Antibody Fv designs against a DUF3240 domain-containing protein from Pseudomonadota

The target is a DUF3240 domain-containing protein from Pseudomonadota, and the sequence used may be one domain of it.

Target sequence: MPDVLLTLIMPDDIAQHVEDLLLSRPDLVPGFTVSAAEGHGSVVPLVEDTELVAGHAPRTVIRTVGPETAKREVLALIKREMPNANVFYWLIPIIEAKHI

Starting antibody Fv, heavy chain (H:) and light chain (L:): VH: EVQLQQSGPELVKPGASVKISCKASGYTSTSSLMNWVKQSHGKSLEWIGDIFPNSGLTSYNQKFKARATLTVDKSSSTAYMELRSLTSEDSAVYYCVKEVFNRKYGQTDFVWGTGTTVTVSS VL: DIVMTQSPASLAVSLGQRATISCRASKSLDLLDVNLLHWYQQKPGQPPKLLIYLASNLASGVPVRFSGSGSGTDFTLNIHPVEEEDVATYYCQHTLELPLTFGSGTKLEIK

Co-folded model of the target and the binder:
């Protein structure tokens, strides 16, 4: 019942495909925000040679708020359509998300 | 409301190709995923593949991958499925299926096209 | 590929009674606490129409006499009370992974 924040972290080169997938389901994801980030550590593994040498990589972060069931459904869709994609996620319960 | 209008029936010879169109009308996300499904003998349903309209990225059922090609013309909201090297086993009804948000009811829907009958006869 | 096994292949039910249709998947369809199983109705000469979304959610415009239940590998479609307009073939389908696959169908008739 409570809304959650879904955060997705991924390599930049797959980000457009993930965004297209989110746009295909506006019922599950009425809106999302995209930001750039620098990934350190192992949650989104470093795979390119330049990444392995540098110890970090550019990442795309996508955030969307809404019902937990809708966010789990969109995660399943990503897994279905991009089963080998290097996407890490987490869900955080939120107290409230409304327009002022 | 979203509607998917498909091209008319096709009568073709073995070895030929067909290209079926599926035009979306009504409100829909232009990025909505389009699927294609074969129905043999009015019963058996088989997924052929899907296409993301914005990127053109496709996925295919291995059974059809060598002979099927999915494309989209974004400017006309029309998806196409081409099937090559036809045999009598390809005689079926072919559907486009769009995963859409139904604004009238606020719910997800799988909207099916009108269907295209393909008959392969020697 | 995930095999979807429907039973029975055909079913005859009296008006006003309950029809129960089973669908079994060769692999659990539960992913991330979501059951990726759907039910369709197909009347002769028409495309399939979505009845139940994600195992138990009634699709838009579908009467409440239709209901879905189950999880994991075993799912059930119930129609109660059965009405004349329910004469059709019913299919289950999963959307867990590619390729998407369908059950072989259950034909419902009024006896």
């Amino acid at each position: 019942m409570p809304d959650v924040l879904l955060t997705l972290i991924m390599p930049d080169d797959i980000a457009q495909h993930v965004e297209d997938l989110l746009l295909s389901r506006p019922d599950l994801v009425p809106g999302f925000t995209v930001s750039a980030a620098e990934g350190h550590g192992s949650v989104v593994p470093l795979v390119e040679d330049t990444e392995l040498v540098a110890g970090h990589a550019p990442r795309t972060v996508i955030r969307t708020v809404g019902p937990e069931t809708a966010k789990r459904e969109v995660l399943a869709l990503i897994k279905r359509e991009m089963p080998n994609a290097n996407v890490f996620y987490w869900l955080i319960p939120i107290i409230e998300a409304k327009h002022i | 409301e979203v509607q998917l209008q498909q091209s008319g029936p096709e009568l073709v010879k073995p070895g030929a190709s067909v290209k079926i169109s599926c035009k979306a009308s009504g409100y829909t996300s232009t990025s909505s995923l389009m699927n294609w499904v074969k129905q043999s003998h009015g019963k058996s349903l088989e997924w052929i593949g899907d296409i993301f309209p914005n990127s053109g990225l496709t996925s295919y059922n291995q059974k059809f991958k060598a002979r099927a090609t999915l494309t989209v013309d974004k400017s006309s909201s029309t998806a196409y499925m081409e099937l090559r090297s036809l045999t009598s086993e390809d005689s079926a009804v072919y559907y486009c299926v769009k995963e859409v948000f139904n604004r009238k009811y606020g719910q997800t829907d799988f909207v099916w096209g009108t269907g295209t009958t393909v008959t392969v006869s020697s | 590929d995930i095999v979807m096994t429907q039973s029975p292949a055909s079913l005859a039910v009296s008006l006003g009674q309950r029809a129960t249709i089973s669908c079994r998947a060769s692999k659990s369809l539960d992913l991330l606490d979501v059951n990726l199983l759907h039910w369709y109705q197909q009347k002769p000469g028409q495309p399939p129409k979505l009845l139940i979304y994600l195992a138990s959610n009634l699709a838009s415009g579908v009467p409440v006499r239709f209901s879905g239940s189950g999880s994991g590998t075993d799912f059930t479609l119930n129609i109660h009370p059965v009405e004349e307009e329910d004469v059709a073939t019913y299919y289950c389908q999963h959307t867990l992974e590619l390729p998407l696959t369908f059950g072989s169908g259950t034909k419902l008739e009024i006896k």

All structures and outcomes on this page are computed predictions, not measurements. Residues are numbered sequentially along each chain.

The first design makes one edit to the starting Fv, H:F101R, in CDR-H3. H:Phe101 packs against target Pro26 and Asp27, in the loop between two helices. Predicted affinity for the target after H:F101R is about unchanged, so the starting Fv stays the incumbent. The new Arg101 holds no steady contact, and nearby H:Thr108 loses its hydrogen bonds to target Arg25 and Asp27, as L:Tyr53 does its bond to target Glu73. The contacts don't explain why these losses cost so little.

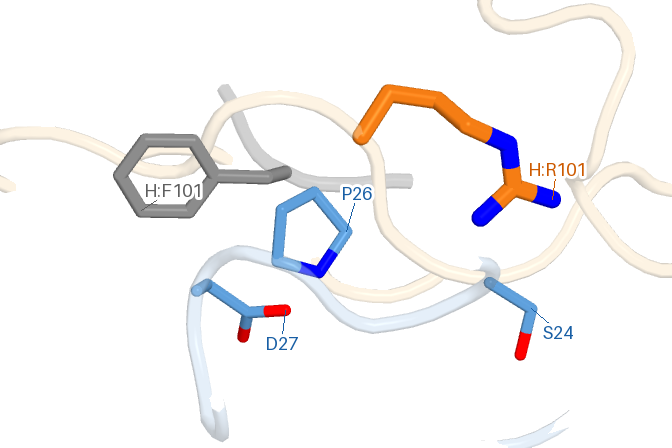
Close-up of H:F101R near target Ser24, Pro26 and Asp27, with the old side chain in gray, the new one in orange and the target's residues in blue. Throughout, dashed lines are the polar contacts of just the one model drawn; the text goes by what most predictions agree on, which may be fewer bonds.

The next design pairs H:S32G + L:Y53R. H:Ser32, in CDR-H1, only grazes target Ser24. L:Tyr53, a framework residue, hydrogen-bonds to target Arg25 and Glu73 and packs on Glu73. Should both edits be made, predicted recognition of the target continues much as before, and the incumbent stays. L:Arg53 forms a salt bridge with target Glu73 but sits near the like charge of target Arg25, which may offset the gain. H:Glu99 also shifts, giving up its salt bridge with target Arg80 and packing on Arg25 instead.

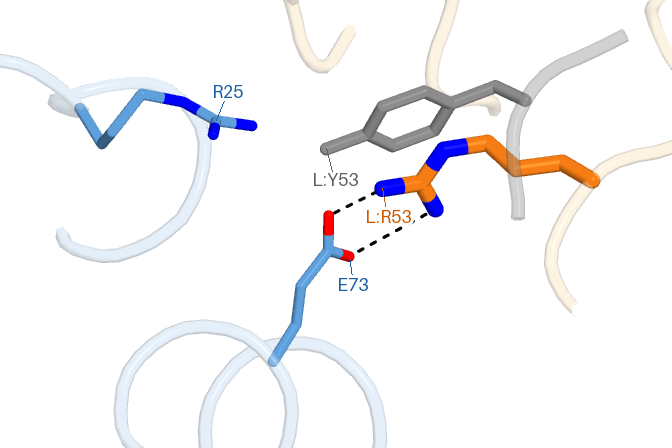
Close-up of L:Y53R with target Arg25 and Glu73.

L:L98H changes CDR-L3, where L:Leu98 packs on target Arg80 and Glu81 near the end of a helix. Honestly, the L:L98H mutant looks like a predicted improvement, and it becomes the incumbent. His98 keeps the packing on both residues and adds a hydrogen bond to target Glu81, while L:Leu100 loses its packing on Arg80. The likely reason is polarity: histidine can bond with a charged neighbor that leucine can only pack against.

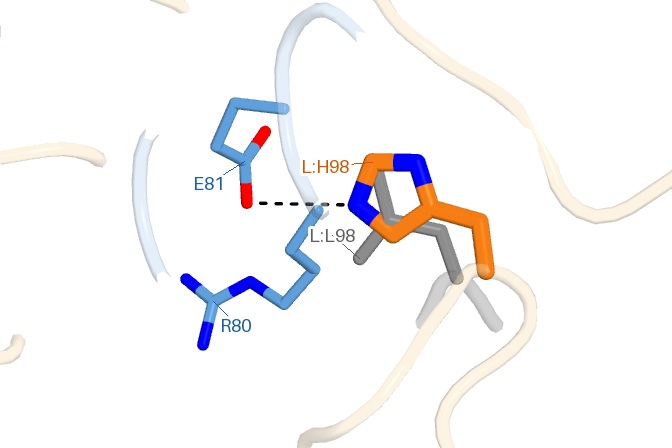
Close-up of L:L98H with target Arg80 and Glu81.

L:L32I + L:Y53R comes next. L:Leu32, in CDR-L1, hydrogen-bonds to target Arg72 through its backbone and packs on target Arg72 and Leu75. L:Tyr53 still bonds to target Arg25 and Glu73. The double variant is predicted to bind the target less tightly than the incumbent, which is kept. L:Ile32 packs on Leu75 alone, without the backbone bond, and L:Arg53 again pairs with Glu73 while facing Arg25. The lost contacts around Arg72 probably contribute, but the two edits can't be separated here.

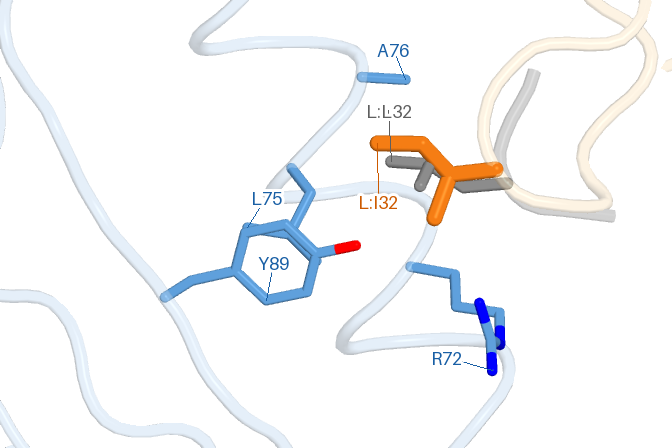
Close-up of L:L32I with target Arg72, Leu75, Ala76 and Tyr89.

L:L54Y + L:L100W puts two large aromatic side chains into the light chain. L:Leu54, in CDR-L2, packs on target Glu73; L:Leu100, in CDR-L3, makes only marginal contact with target Arg80. Together, L:L54Y + L:L100W appears strongly detrimental to predicted binding, and the incumbent stands. Neither new side chain can be placed with confidence, so there are no new contacts to read. Added bulk is a possible cause, though which edit matters more is unknown.

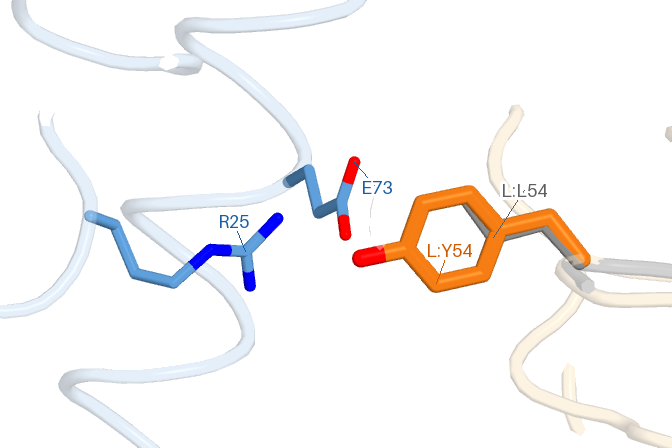
Close-up of L:L54Y with target Arg25 and Glu73, the variant laid onto the earlier design's pose.

L:V34L + L:L96I changes two hydrophobic residues. L:Val34, in CDR-L1, packs on target Arg72, and L:Leu96, in CDR-L3, has a slight contact with target Arg80. Predicted affinity for the target after L:V34L + L:L96I is improved, and the pair is carried forward. L:Leu34 now reaches target Glu73 as well as Arg72, L:Asp33 forms a salt bridge with Arg72, and L:Leu32 packs on target Ala76. L:Tyr53 loses its bond to Arg25, and L:Ile96 touches Arg80 no more than before. The longer side chain at 34 may help by covering more of the helix, but the credit is shared.

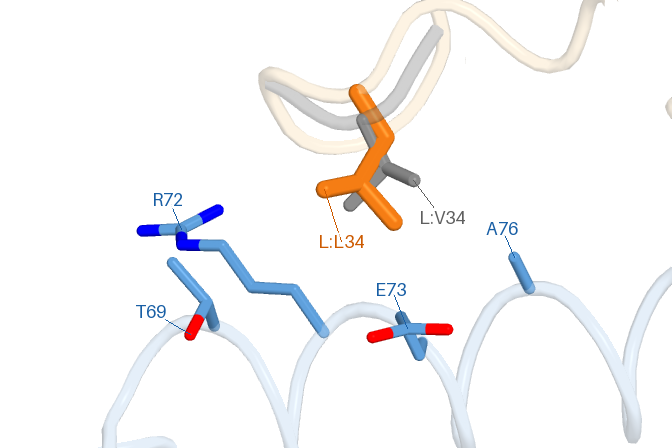
Close-up of L:V34L with target Thr69, Arg72, Glu73 and Ala76.

H:S32G + H:F52M edits the heavy chain. H:Ser32 has only slight contact with target Ser24, while H:Phe52, in CDR-H2, packs on target Leu21 and Glu81. Should these edits be made, recognition of the target is predicted to improve, and the design becomes the incumbent. H:Gly32 now forms a backbone-to-backbone hydrogen bond with Ser24, and H:Met52 packs on target Asp20 and Leu21. H:Ser31 trades its bond to the backbone of target Leu23 for packing on Pro26, and H:Thr108 drops its bond to Asp27. Methionine is flexible and still hydrophobic, which may suit Leu21, but neither edit is isolated.

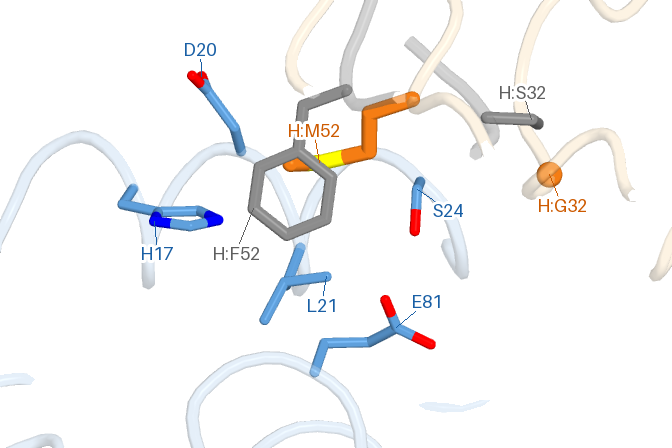
Close-up of H:F52M and H:S32G with target His17, Asp20, Leu21, Ser24 and Glu81.

H:S31G + L:L31N trims one residue in CDR-H1 and makes another polar in CDR-L1. H:Ser31 packs on target Pro26; L:Leu31 packs on target Ala76 and Lys79. Honestly, the double mutant looks like a step backward in predicted binding, so the incumbent remains. H:Gly31 now only brushes target Ser24 and L:Asn31 only brushes Lys79, although H:Thr108 regains a hydrogen bond to Asp27. Losing leucine's hydrophobic cover over Ala76 is a plausible part of the cost, with the share of each edit unresolved.

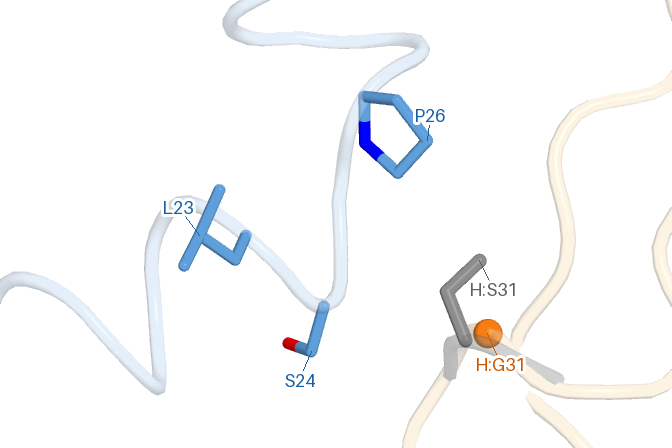
Close-up of H:S31G with target Leu23, Ser24 and Pro26.

H:R103Q removes a positive charge from CDR-H3. H:Arg103 has no steady contact with the target. The H:R103Q variant should bind the target about as well as the incumbent, by prediction, and the incumbent is kept. H:Gln103 makes no steady contact either, so the side chain is probably too far from the target to matter.

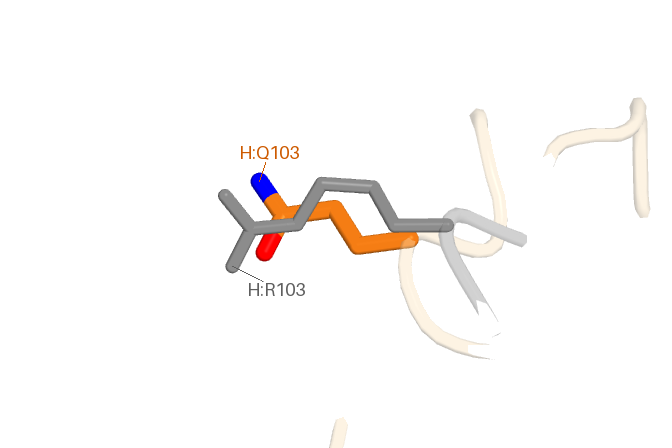
Close-up of H:R103Q, with no target residue close enough to be drawn.

L:D33G + L:H98T touches two residues that meet charged partners. L:Asp33, in CDR-L1, packs on target Arg72 and forms a salt bridge with it; L:His98 packs on target Arg80 and Glu81 and hydrogen-bonds to Glu81. L:D33G + L:H98T appears detrimental to predicted binding, and the incumbent is retained. Both new residues make only fleeting contact. Elsewhere H:Asp50 pairs with Arg80, H:Ser59 bonds to Glu81 and L:Leu100 packs on Arg80, yet these don't make up the difference. Glycine has no charge to offer Arg72, which probably hurts, but the edits come as a pair.

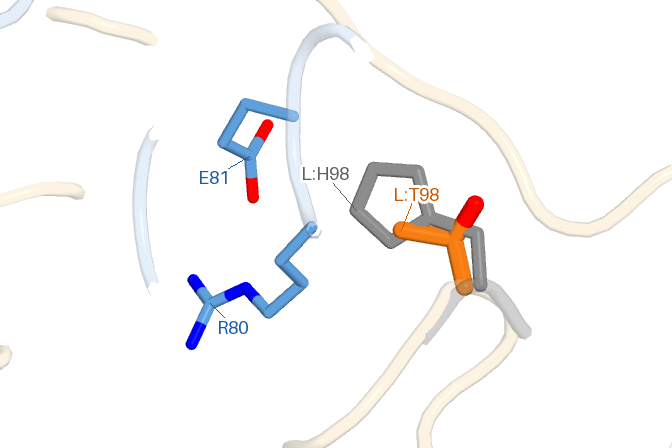
Close-up of L:H98T with target Arg80 and Glu81.

H:E99G + L:I96F follows. H:Glu99, in CDR-H3, forms a salt bridge with target Arg80, and L:Ile96 lies at the edge of contact with the same arginine. Predicted affinity for the target after H:E99G + L:I96F is reduced, so the incumbent holds. H:Gly99 has no steady contact, L:Phe96 touches Arg80 as lightly as isoleucine did, H:Ser31 leaves Pro26 and L:Tyr53 loses both its bond to and its packing on Glu73. Removing the negative charge opposite Arg80 is a likely factor, though the phenylalanine can't be ruled out.

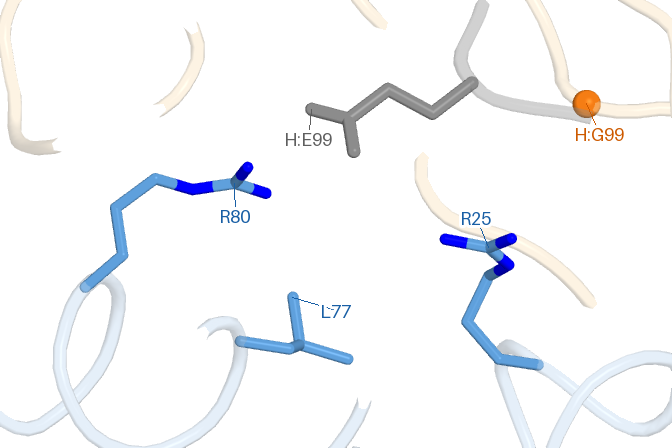
Close-up of H:E99G with target Arg25, Leu77 and Arg80.

H:F101Y + L:L32V makes two conservative edits. H:Phe101 packs on target Asp27. L:Leu32 bonds to target Arg72 through its backbone and packs on target Leu75, Ala76 and Tyr89. Should both be made, predicted recognition of the target continues roughly unaltered, and the incumbent stays. H:Tyr101 still packs on Asp27, and L:Val32 keeps the backbone bond while packing on Arg72 and Leu75. H:Thr108 and L:Leu100 gain packing on Arg25 and Arg80, while H:Ser31 loses Pro26. The similar size and character of the new residues probably explain the small effect.

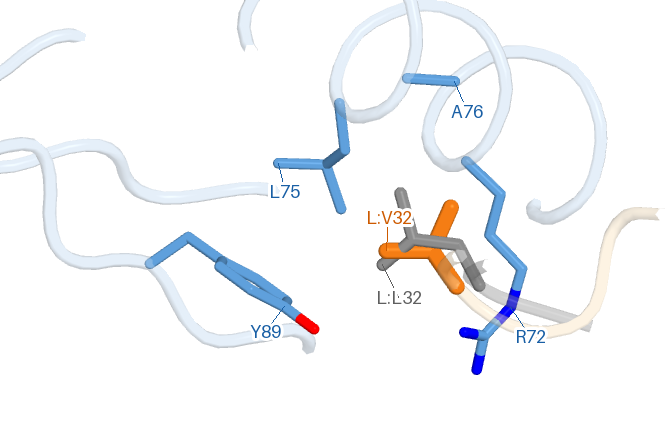
Close-up of L:L32V with target Arg72, Leu75, Ala76 and Tyr89.

L:L32V is then tried alone, with L:Leu32 making the same contacts with target Arg72, Leu75, Ala76 and Tyr89. Honestly, the L:L32V mutant looks like a wash in predicted binding, and the incumbent is unchanged. L:Val32 again keeps its backbone bond to Arg72 and packs on Arg72 and Leu75, and H:Thr108 gains a hydrogen bond to Asp27. Valine is smaller but still hydrophobic, which seems to be enough here.

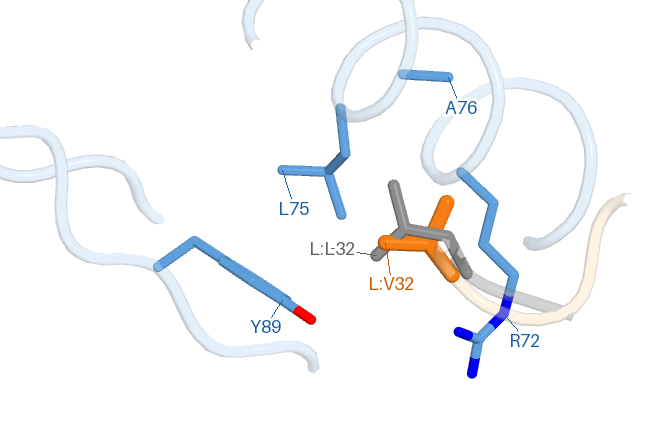
Close-up of L:L32V, made alone, with target Arg72, Leu75, Ala76 and Tyr89.

H:S59N + L:E97Q joins a CDR-H2 edit to one in CDR-L3. H:Ser59 lies at the fringe of target Glu81, and L:Glu97 at the fringe of target Arg80. The double variant should bind the target about as well as the incumbent, by prediction, so nothing is carried forward. H:Asn59 gains a hydrogen bond to Glu81, while L:Gln97 stays marginal near Arg80. The contacts don't show why the extra bond brings no predicted benefit.

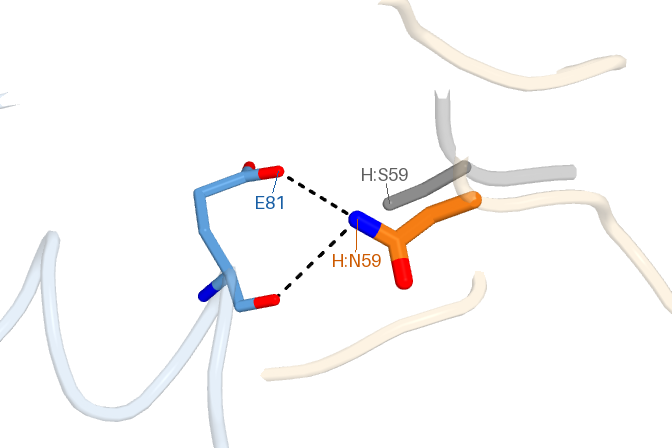
Close-up of H:S59N with target Glu81.

H:N54Y places an aromatic side chain in CDR-H2, where H:Asn54 makes slight contact with target Asp20, Leu23 and Ser24. H:N54Y appears inconsequential for predicted binding, and the incumbent stays. H:Tyr54 packs on Asp20 and Leu23, and H:Pro53 packs on Ser24, but H:Met52 gives up its packing on Asp20. The new contacts may partly replace old ones rather than add to them.

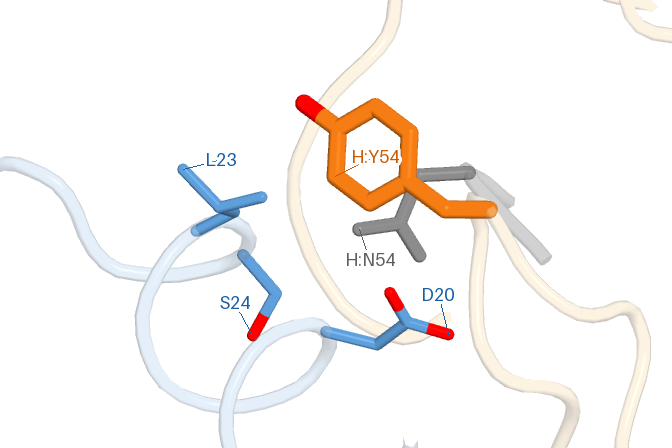
Close-up of H:N54Y with target Asp20, Leu23 and Ser24.

L:L34V + L:I96E returns position 34 to valine and puts an acid at 96. L:Leu34 packs on target Arg72 and Glu73; L:Ile96 barely reaches target Arg80. Predicted affinity for the target after L:L34V + L:I96E is reduced, and the incumbent is kept. L:Val34 packs on Arg72 only, L:Glu96 forms no salt bridge with Arg80, and L:Leu32 and L:Leu54 lose packing on Ala76 and Glu73. The shorter side chain at 34 probably covers less of the helix, but the acid may also contribute.

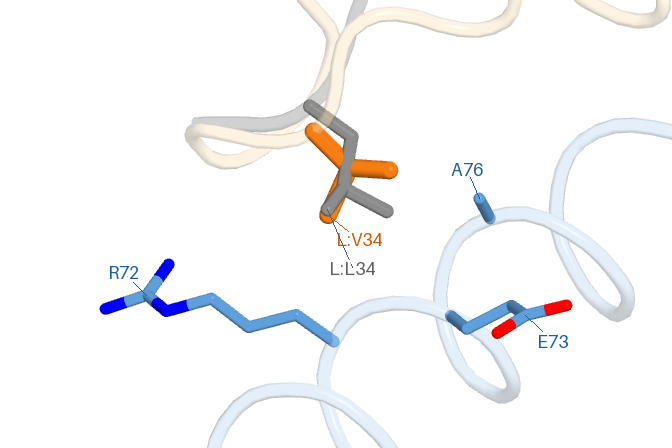
Close-up of L:L34V with target Arg72, Glu73 and Ala76.

H:G32A + H:F101Y revisits two heavy-chain positions. H:Gly32 shares a backbone-to-backbone hydrogen bond with target Ser24, and H:Phe101 packs on target Asp27. Should these edits be made, predicted recognition of the target stays about the same, and the incumbent is not replaced. H:Ala32 makes only passing contact with Ser24, H:Tyr101 still packs on Asp27, H:Thr108 gains packing on Arg25 and H:Ser31 loses Pro26. The contacts don't settle why losing the backbone bond costs so little.

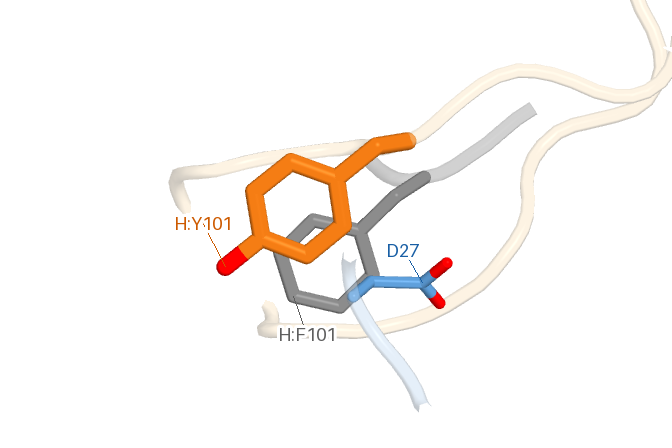
Close-up of H:F101Y with target Asp27.

The overall best is therefore the incumbent set by H:S32G + H:F52M, which also carries L:L98H and L:V34L + L:L96I. It is predicted to bind far more tightly than the starting Fv, though confidence in its modelled interface is only moderate.

Final design: VH: EVQLQQSGPELVKPGASVKISCKASGYTSTSGLMNWVKQSHGKSLEWIGDIMPNSGLTSYNQKFKARATLTVDKSSSTAYMELRSLTSEDSAVYYCVKEVFNRKYGQTDFVWGTGTTVTVSS VL: DIVMTQSPASLAVSLGQRATISCRASKSLDLLDLNLLHWYQQKPGQPPKLLIYLASNLASGVPVRFSGSGSGTDFTLNIHPVEEEDVATYYCQHTIEHPLTFGSGTKLEIK

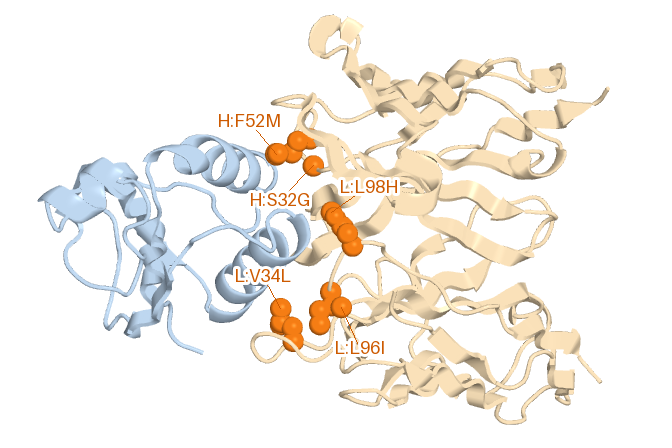
The whole final complex, with the target in pale blue, the binder in pale orange and the side chains that differ from the start as orange spheres.

What this target wants, as far as the predictions go, is a binder that covers the hydrophobic patches on its two helices and answers the charges around them. On the light chain, they favor a hydrophobic residue at L:32, where valine does as well as leucine, and leucine over valine at L:34. Leucine at L:31 also looks worth keeping, though its replacement was only tested alongside H:S31G. Beside these, an acid at L:33 can pair with target Arg72, and histidine at L:98 can bond to Glu81; histidine's advantage over leucine is the clearest single-edit gain.

On the heavy chain, the predictions favor methionine at H:52 against Leu21, together with glycine at H:32, though alanine at H:32 does about as well when paired with H:F101Y. An acid at H:99 suits Arg80, but the evidence is mixed: one design loses that salt bridge without a predicted penalty when Glu99 moves to Arg25. Positions H:101 and H:103 tolerate change.

The things to avoid are large aromatics at L:54 and L:100 together, and the removal of charged or hydrogen-bonding side chains facing Arg72, Arg80 and Glu81. Arginine at L:53 offers no predicted gain, perhaps because it meets Arg25 as well as Glu73. An extra contact is also no guarantee: H:S59N + L:E97Q and H:N54Y both add some without a predicted benefit.